User: The target is a COQ9 family protein from Robiginitomaculaceae: MSRKTQTDLSHKARLDILEKALPLVPFEGWSSKTLRMAVKDAGLPKGAEELYFSGGPLELIEFWNEQMDAVVLANLAELDLPSMRIRDKVTAGVLARFYALGPHEEAARRAIARTALPDGLSLGPKILWKASDTIWRGIADTSTDFNYYTKRTTLSAVISTSLAAWLSDDEPEKEKARKFLDARIENVMQFEKAKFKVKNRVKNMPDPLSLLGQLRHGRKRRRRRS

The starting binder is a nanobody: EVQLVESGGGVVQPGRSLRLSCAASGFTLKYSFMHWVRQAPGKGLEWIGNISQDGYKGYNPSLKSLVTISRDDSTNTLYLQMNSLRAEDTAIYYCARSFGAPKSVNGGYFSWGKGTLVTVSS

A model of the two together, with the target as the first chain:
């Protein structure tokens, strides 16, 4: 059996285990028991959890969030991103991430609680960073003034606070959470406008290369429309 | 329950203007990415335009000079203003809800209205 074939079979098994685990989490938590029951329900041999999730329930939480990130990329790939404003692209990415929860909101609440325990404290920030990175890479945007780390840190804050709003929103269409997310996205856009103004005041110092550029960005960047 | 109900269709003479409405219930239009789409008899779906959560609008380039999308937050109603109507504007007009601007008019919408028929004829 080739390494590629064995890797594909292993990934398939991990997906099967996750699928069986998610409905159990509201009743049993993100626990070793949930993992063992999911392995059994997936039709895998007793003890297979040691092979597929040697890191236990925390590794299963991480794997679930990686699958949600893949769903976000797939959704973003279906959008005509060049025709959308940056704020609309980011909003679409965050909403796609929350919709990727599907019916498993209680499993998400329990995952947040589980990652708040001492042995899970590094996982939450890792998950948020990867989710933010996924959205930014999925929209491939070069129009913002954010650097690599600022983009991921800022969006991580938006995702985490808006996820809390999403999970606490009892309305079927999440209207309160959507309002909250819109305000957080606006906060980021206003912060970038303020930062850009400060940068332009500093750029009024003599610099031959900056004198060749536009001091105001009121003139549009020329882009292909498609 | 989420509902989108289009209205304002009917028979109209060429050269006239018409305003279509899309009344939304079960959600707030202001926090959703909304579209107008139409289907002429025997044709595929044609995207008309959209309005984003904060009111930014995008239009099909071939229709841009003829249509205007607007939203009334107090009545939770989306509007499509169409001007200088021609026979080729005869279609069923739908409002639809999405994450953003889909690449394909056939995908990326997760809520649709029932449609309203506009017939442009003498």
């Amino acid at each position: 059996m080739s390494r590629k074939t064995q890797t594909d079979l292993s990934h398939k098994a991990r997906l099967d285990i996750l699928e069986k685990a998610l409905p159990l989490v509201p009743f049993e938590g993100w626990s070793s028991k949930t993992l063992r029951m999911a392995v059994k329900d997936a039709g895998l041999p007793k003890g297979a959890e040691e092979l597929y999730f040697s890191g236990g329930p925390l590794e299963l939480i991480e794997f679930w969030n990686e699958q949600m990130d893949a769903v976000v990329l797939a959704n973003l790939a279906e959008l005509d991103l060049p025709s959308m404003r940056i704020r609309d692209k980011v909003t679409a990415g965050v909403l796609a991430r929350f919709y990727a929860l599907g019916p498993h909101e209680e499993a998400a609440r329990r995952a947040i609680a589980r990652t708040a325990l001492p042995d899970g404290l590094s996982l939450g920030p890792k998950i948020l960073w990867k989710a933010s990175d996924t959205i930014w890479r999925g929209i491939a945007d070069t129009s913002t003034d954010f650097n690599y780390y600022t983009k991921r840190t800022t969006l991580s804050a938006v995702i985490s606070t808006s996820l809390a709003a999403w999970l606490s929103d009892d309305e079927p269409e999440k209207e309160k959470a959507r309002k909250f997310l819109d305000a957080r996205i606006e906060n980021v856009m206003q912060f970038e406008k303020a930062k850009f103004k400060v940068k332009n005041r500093v750029k009024n110092m003599p610099d031959p290369l900056s004198l060749l550029g536009q001091l105001r960005h009121g003139r549009k960047r020329r882009r292909r429309r498609s | 329950e989420v509902q989108l109900v289009e209205s304002g269709g009917g028979v109209v003479q060429p050269g006239r203007s018409l305003r279509l409405s899309c009344a939304a219930s079960g959600f707030t239009l202001k926090y959703s990415f909304m579209h107008w789409v139409r289907q002429a008899p025997g044709k595929g779906l044609e995207w008309i335009g959209n309005i984003s959560q904060d009111g930014y609008k995008g239009y099909n380039p071939s229709l841009k000079s003829l249509v205007t999308i607007s939203r009334d937050d107090s009545t939770n109603t989306l509007y499509l203003q169409m001007n200088s109507l021609r026979a080729e504007d005869t279609a069923i007009y739908y409002c639809a809800r999405s994450f953003g601007a889909p690449k394909s008019v056939n995908g990326g919408y997760f809520s649709w209205g029932k449609g309203t028929l506009v017939t442009v004829s003498s």

Where does it sit?

Reply: It covers two largely helical stretches of the target, Asn75 to Tyr99 and Glu173 to Asp182. CDR1 mostly faces the second, CDR2 meets the charged patch at target Arg85, Arg87 and Asp88, and CDR3 reaches a hydrophobic surface and some exposed backbone. All structures and outcomes here come from prediction, and none has been measured.

Residues are numbered sequentially along each chain, not by an antibody scheme. Each variant is compared with the template, the best design so far.

User: What happens with Tyr31 to Asp and Pro102 to Leu?

Reply: Predicted binding is weaker. In the template, CDR1's Tyr31 rests against target Lys179, while CDR3's Pro102 grazes target Glu78 through Asp80. The variant cannot be placed reliably, and neither edit can be blamed alone.

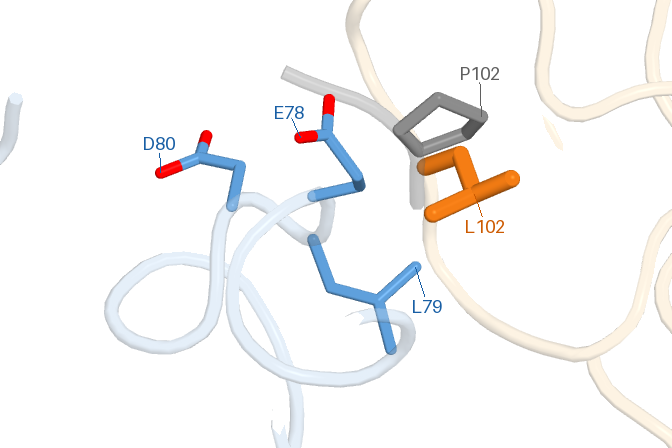
Pro102 to Leu is overlaid on the template's pose near target Glu78, Leu79 and Asp80, with the old side chain gray, the new one orange and target residues blue. These views use one predicted model apiece and draw its polar contacts as dashes; a bond that most other predictions lack is treated as absent in the text.

User: And Thr28 to Lys with Gln53 to Ser?

Reply: It scores level with the template, which stays. Thr28 in CDR1 hydrogen-bonds to target Glu175, whereas lysine only leans against it. In CDR2, Ser53 replaces glutamine's faint contacts with a hydrogen bond to target Asp182.

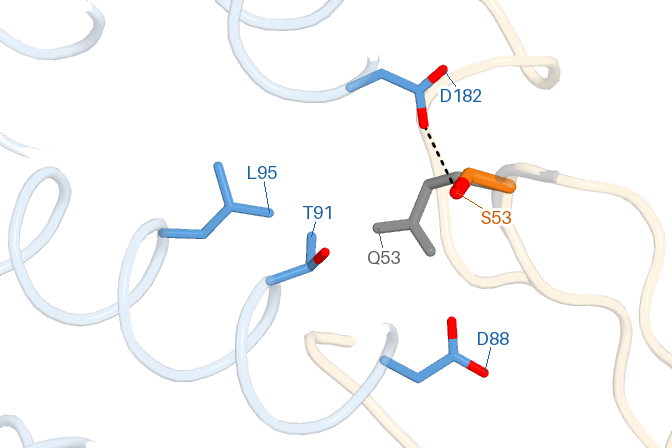
Gln53 to Ser is shown with target Asp88, Thr91, Leu95 and Asp182.

User: What about Gly100 to Phe?

Reply: That scores below the template. This CDR3 glycine lightly touches target Leu79 and Met84, and the variant has no dependable pose. Those hydrophobic neighbours might seem to suit a ring, but perhaps space is short or the loop needs glycine's backbone freedom.

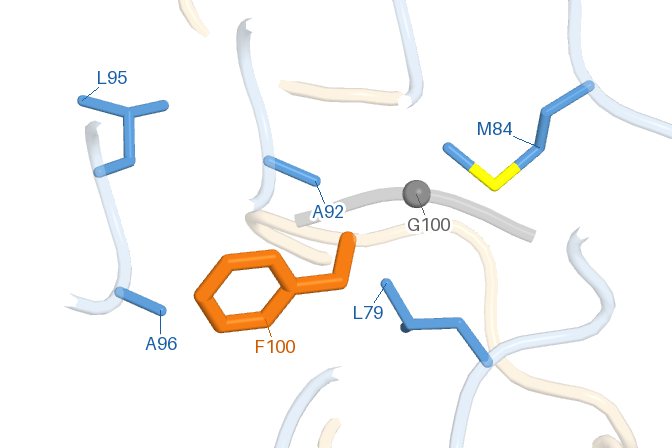
Gly100 to Phe appears among target Leu79, Met84, Ala92, Leu95 and Ala96.

User: Ser52 to Arg together with Gly100 to Met?

Reply: The pair weakens predicted binding and leaves the pose uncertain. CDR2's Ser52 hydrogen-bonds to target Arg85, so arginine could bring like charges together. Methionine may also crowd CDR3.

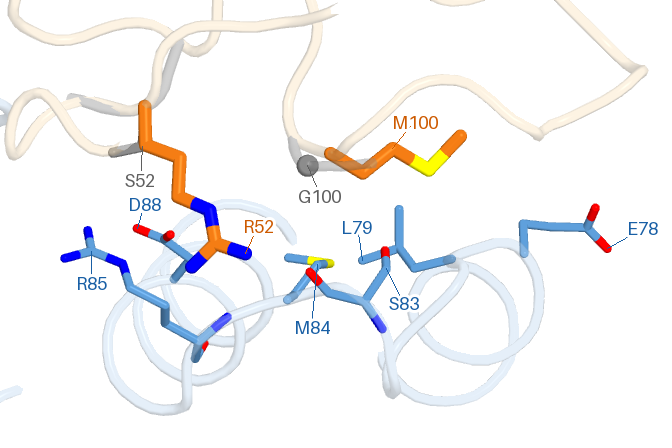
Ser52 to Arg and Gly100 to Met are laid onto the template's pose near target Leu79, Met84, Arg85 and Asp88.

User: How about Arg97 to Tyr with Lys103 to Phe?

Reply: Binding is predicted to be weaker. In CDR3, Arg97 forms a salt bridge with target Glu173, and Lys103 hydrogen-bonds to the backbone of target Ala77 and Glu78. Tyrosine cannot keep that bridge, but without a trustworthy pose either edit could be responsible.

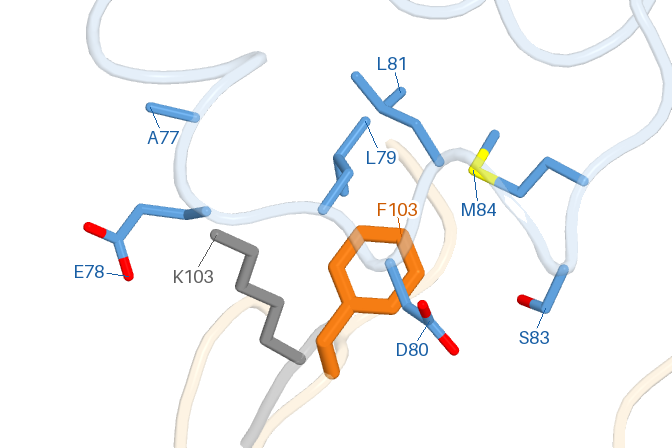
Lys103 to Phe is superimposed on the template's pose beside target Ala77 through Asp80.

User: What do Ser32 to Tyr and Ser52 to Gly do?

Reply: Predicted binding is about the same, so neither is kept. CDR1's Ser32 hardly reaches target Arg178, while tyrosine lies against it and forms a hydrogen bond. Glycine gives up the bond to target Arg85, and binder Asp54 loses its salt bridge to target Arg87. Gains and losses may cancel.

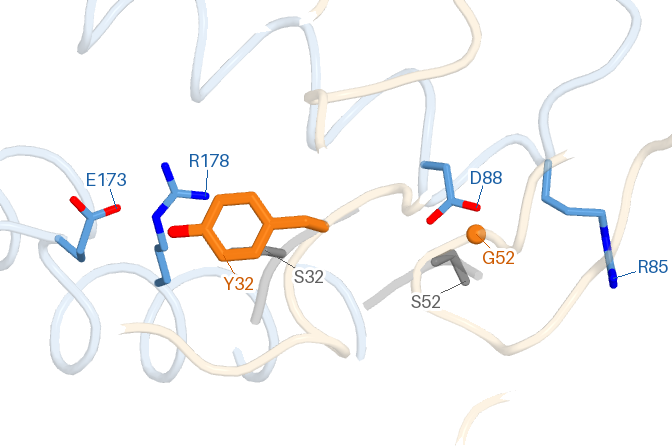
Ser32 to Tyr and Ser52 to Gly are drawn with target Arg85, Asp88, Glu173 and Arg178.

User: And Asp54 to Ser?

Reply: Predicted binding is stronger, and this variant becomes the template. CDR2's Asp54 forms salt bridges with target Arg85 and Arg87, but also sits near the negative charge of target Asp88. Serine hydrogen-bonds to that aspartate instead. Binder Ser52 switches its hydrogen bond from target Arg85 to Asp88, and binder Tyr31 gains contact with target Asp182. Replacing repulsion with neutral hydrogen-bond donors seems to outweigh the lost bridges.

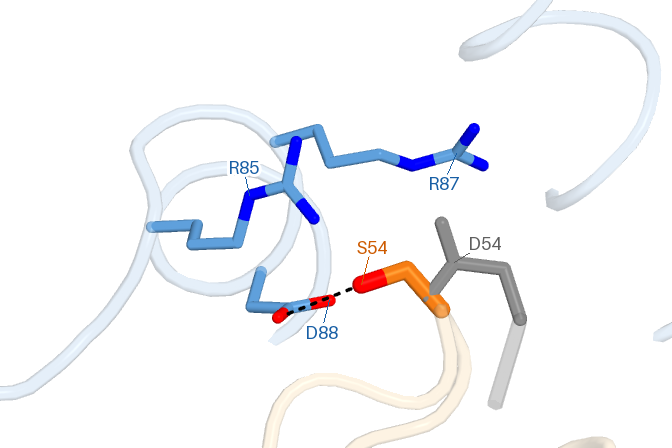
Asp54 to Ser is shown beside target Arg85, Arg87 and Asp88.

User: What does Thr28 to Lys do alone?

Reply: It scores about even with the template and is not kept. Hydrogen bonds to target Glu175 again give way to simple packing, with no salt bridge despite the opposite charges. Those bonds appear dispensable.

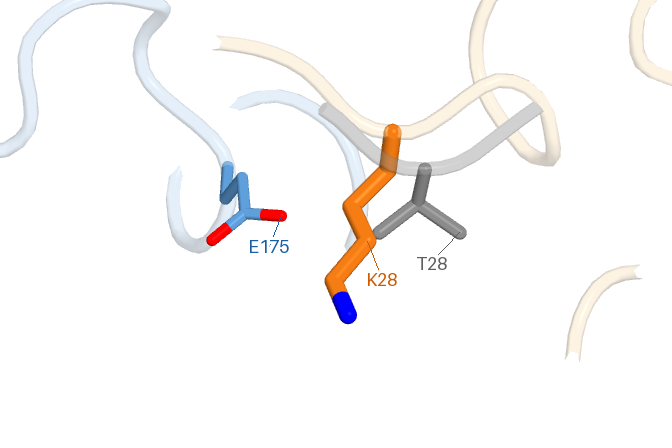
Thr28 to Lys appears next to target Glu175.

User: Phe110 to Trp?

Reply: Predicted binding holds steady, and the template stays. CDR3's Phe110 only brushes target Tyr99 and Arg178, and tryptophan just skims the arginine. Binder Tyr31 gains a backbone hydrogen bond to that same arginine, without evident benefit.

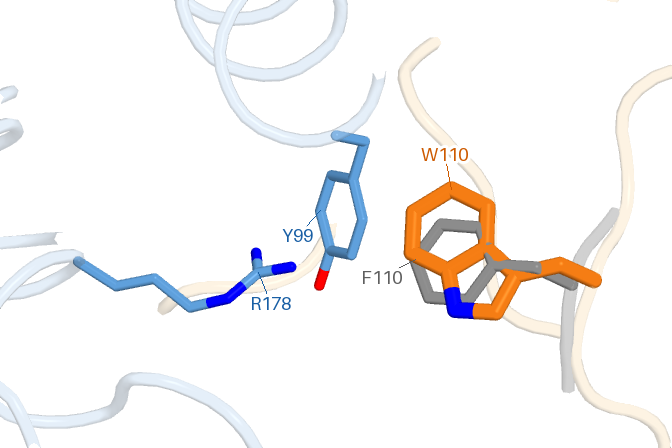
Phe110 to Trp is drawn with target Tyr99 and Arg178.

User: What about Gly26 to Leu with Tyr31 to Ala?

Reply: This scores far below the template, with no reliable placement. In CDR1, Gly26 grazes target Glu173, while Tyr31 lies against target Lys179 and Asp182. Removing the ring plausibly costs that packing, though leucine could also distort the loop.

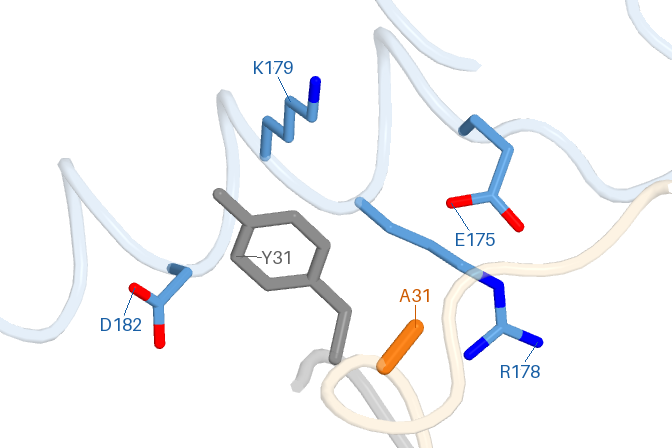
Tyr31 to Ala is shown with target Glu175, Arg178, Lys179 and Asp182.

User: And Phe33 to Arg?

Reply: Predicted binding is far weaker. CDR1's Phe33 presses against target Met84 and Asp88. Arginine could in principle pair with the aspartate, but no convincing pose emerges, suggesting that this spot needs the ring's nonpolar surface.

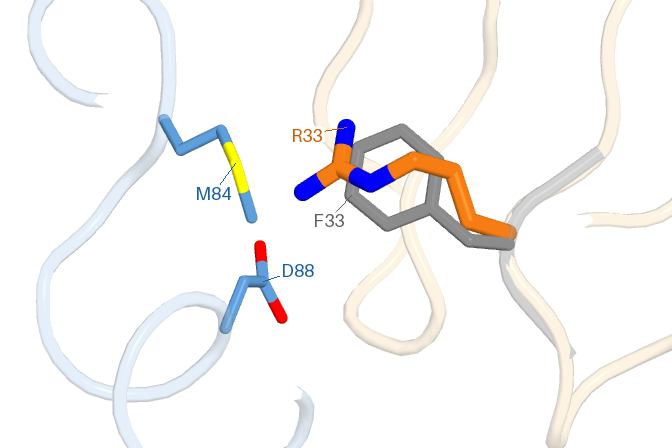
Phe33 to Arg is overlaid on the template's pose by target Met84 and Asp88.

User: How do Ser54 to Asn and Phe99 to Tyr fare?

Reply: Together they score far below the template. Binder Phe99, in CDR3, nestles against target Leu95, Ala96 and Tyr99, where an added hydroxyl may be hard to bury. Asparagine might also disturb serine's hydrogen bond to target Asp88. The pose is too uncertain to tell.

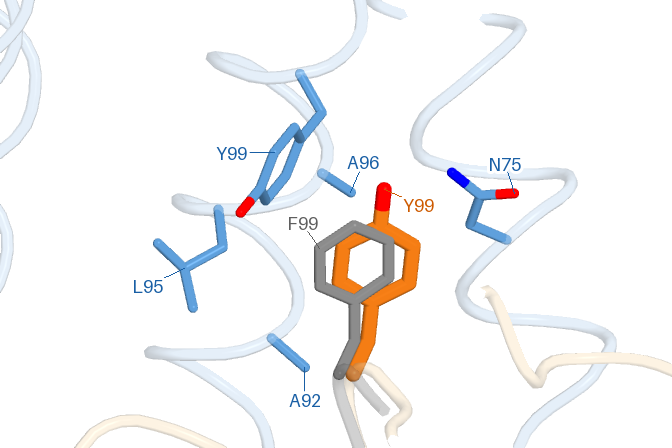
Binder Phe99 to Tyr appears among target Asn75, Ala92, Leu95, Ala96 and Tyr99.

User: What about Gln53 to Ser by itself?

Reply: Modelled binding is weaker. Glutamine lightly touches target Asp88, Thr91 and Leu95. Serine only skims target Asp88 and Asp182, without the hydrogen bond it makes in the earlier paired variant. That may explain the different outcome, though such faint contacts say little.

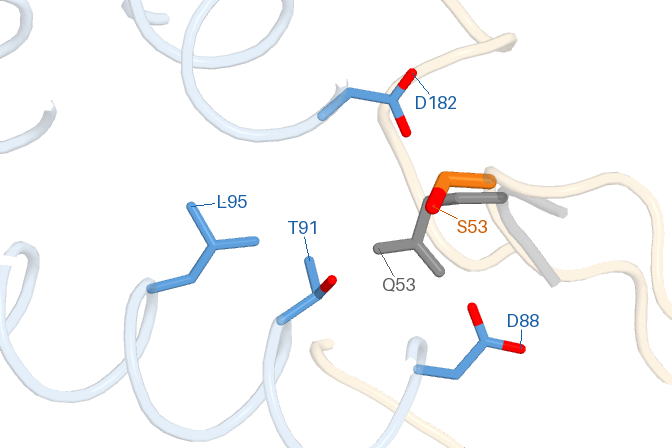
Gln53 to Ser is drawn near target Asp88, Thr91, Leu95 and Asp182.

User: Lys103 to Thr?

Reply: Predicted binding becomes far weaker, and no pose is dependable. Besides bonding to the target's backbone, Lys103 stretches along target Glu78, Leu79 and Asp80. Short, branched threonine probably lacks that reach and may upset the backbone pairing.

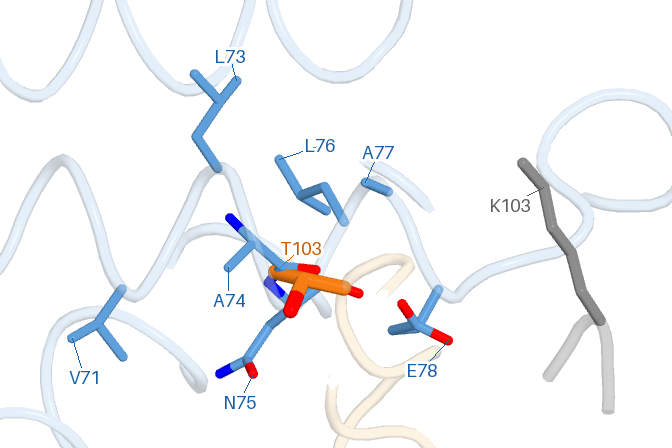
Lys103 to Thr is laid onto the template's pose near target Leu73 through Glu78.

User: And Arg97 to Ile with Gly100 to Arg?

Reply: The variant scores far below the template and cannot be placed with confidence. Isoleucine cannot form the salt bridge to target Glu173, and arginine puts bulk and charge near target Leu79 and Met84. Either could hurt.

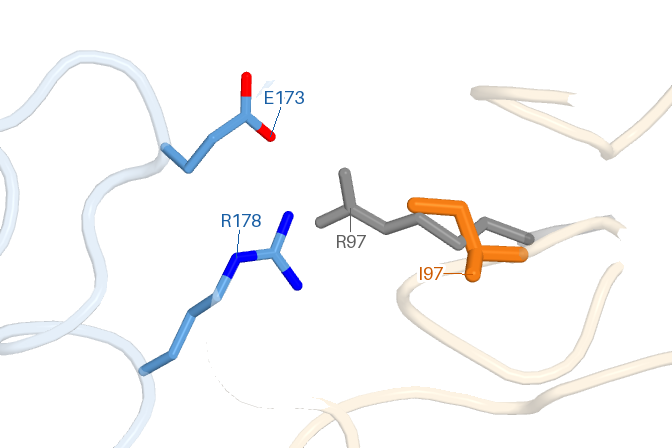
Arg97 to Ile is superimposed on the template's pose with target Glu173 and Arg178.

User: What happens with Ser32 to Tyr and Phe110 to Asp?

Reply: Predicted binding is far stronger, making this the template. Where serine scarcely meets the target, Tyr32 hydrogen-bonds to target Glu173 and Arg178 and rests against the arginine. Asp110 trades phenylalanine's glancing contacts for no steady one. Binder Arg97 no longer sits near the like charge of target Arg178, although binder Phe27 and Phe99 lose some packing. Tyrosine's bridging looks helpful, but neither edit is tested alone, and Tyr32 paired with Gly52 gives no gain.

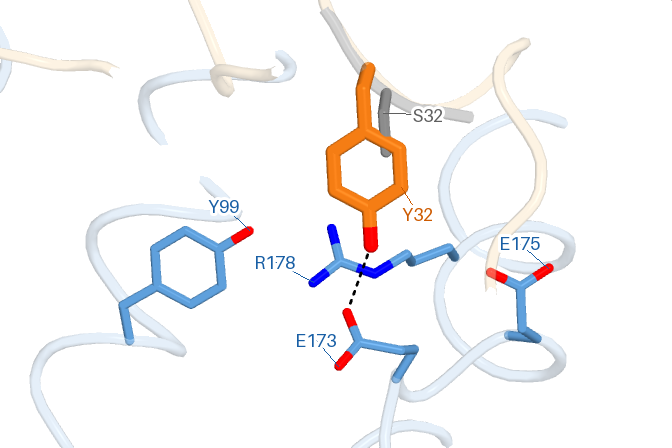
Ser32 to Tyr is shown with target Tyr99, Glu173, Glu175 and Arg178.

User: Which design is best overall?

Reply: The one carrying Ser32 to Tyr, Asp54 to Ser and Phe110 to Asp. It scores far above the start, with moderate confidence in its predicted interface.

Its sequence is: EVQLVESGGGVVQPGRSLRLSCAASGFTLKYYFMHWVRQAPGKGLEWIGNISQSGYKGYNPSLKSLVTISRDDSTNTLYLQMNSLRAEDTAIYYCARSFGAPKSVNGGYDSWGKGTLVTVSS

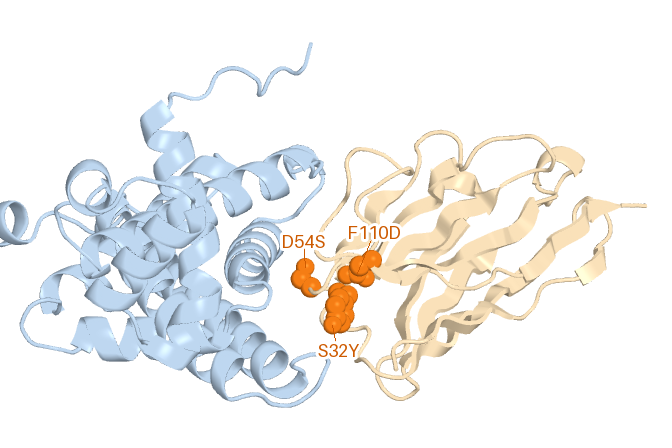
The whole complex shows the target in pale blue and the binder in pale orange, with side chains that differ from the start as orange spheres.

User: What does this target want from a binder?

Reply: The predictions favor small, neutral hydrogen-bond donors at binder positions 52 and 54, facing target Asp88, with glutamine kept at 53. They favor aromatic packing: Tyr31 and Tyr32 around target Arg178, Phe33 on target Met84, and Phe99 against target Ala92 and Tyr99. In CDR3, they favor keeping Arg97 opposite target Glu173, glycine at 100, and Ala101 and the long Lys103 along the target's exposed backbone.

They argue against an acid at binder position 54, arginine at 33, bulk at 100 and threonine at 103. The preferences at binder positions 31, 32, 52, 97, 99 and for Asp110 are less certain, since they rest on paired edits.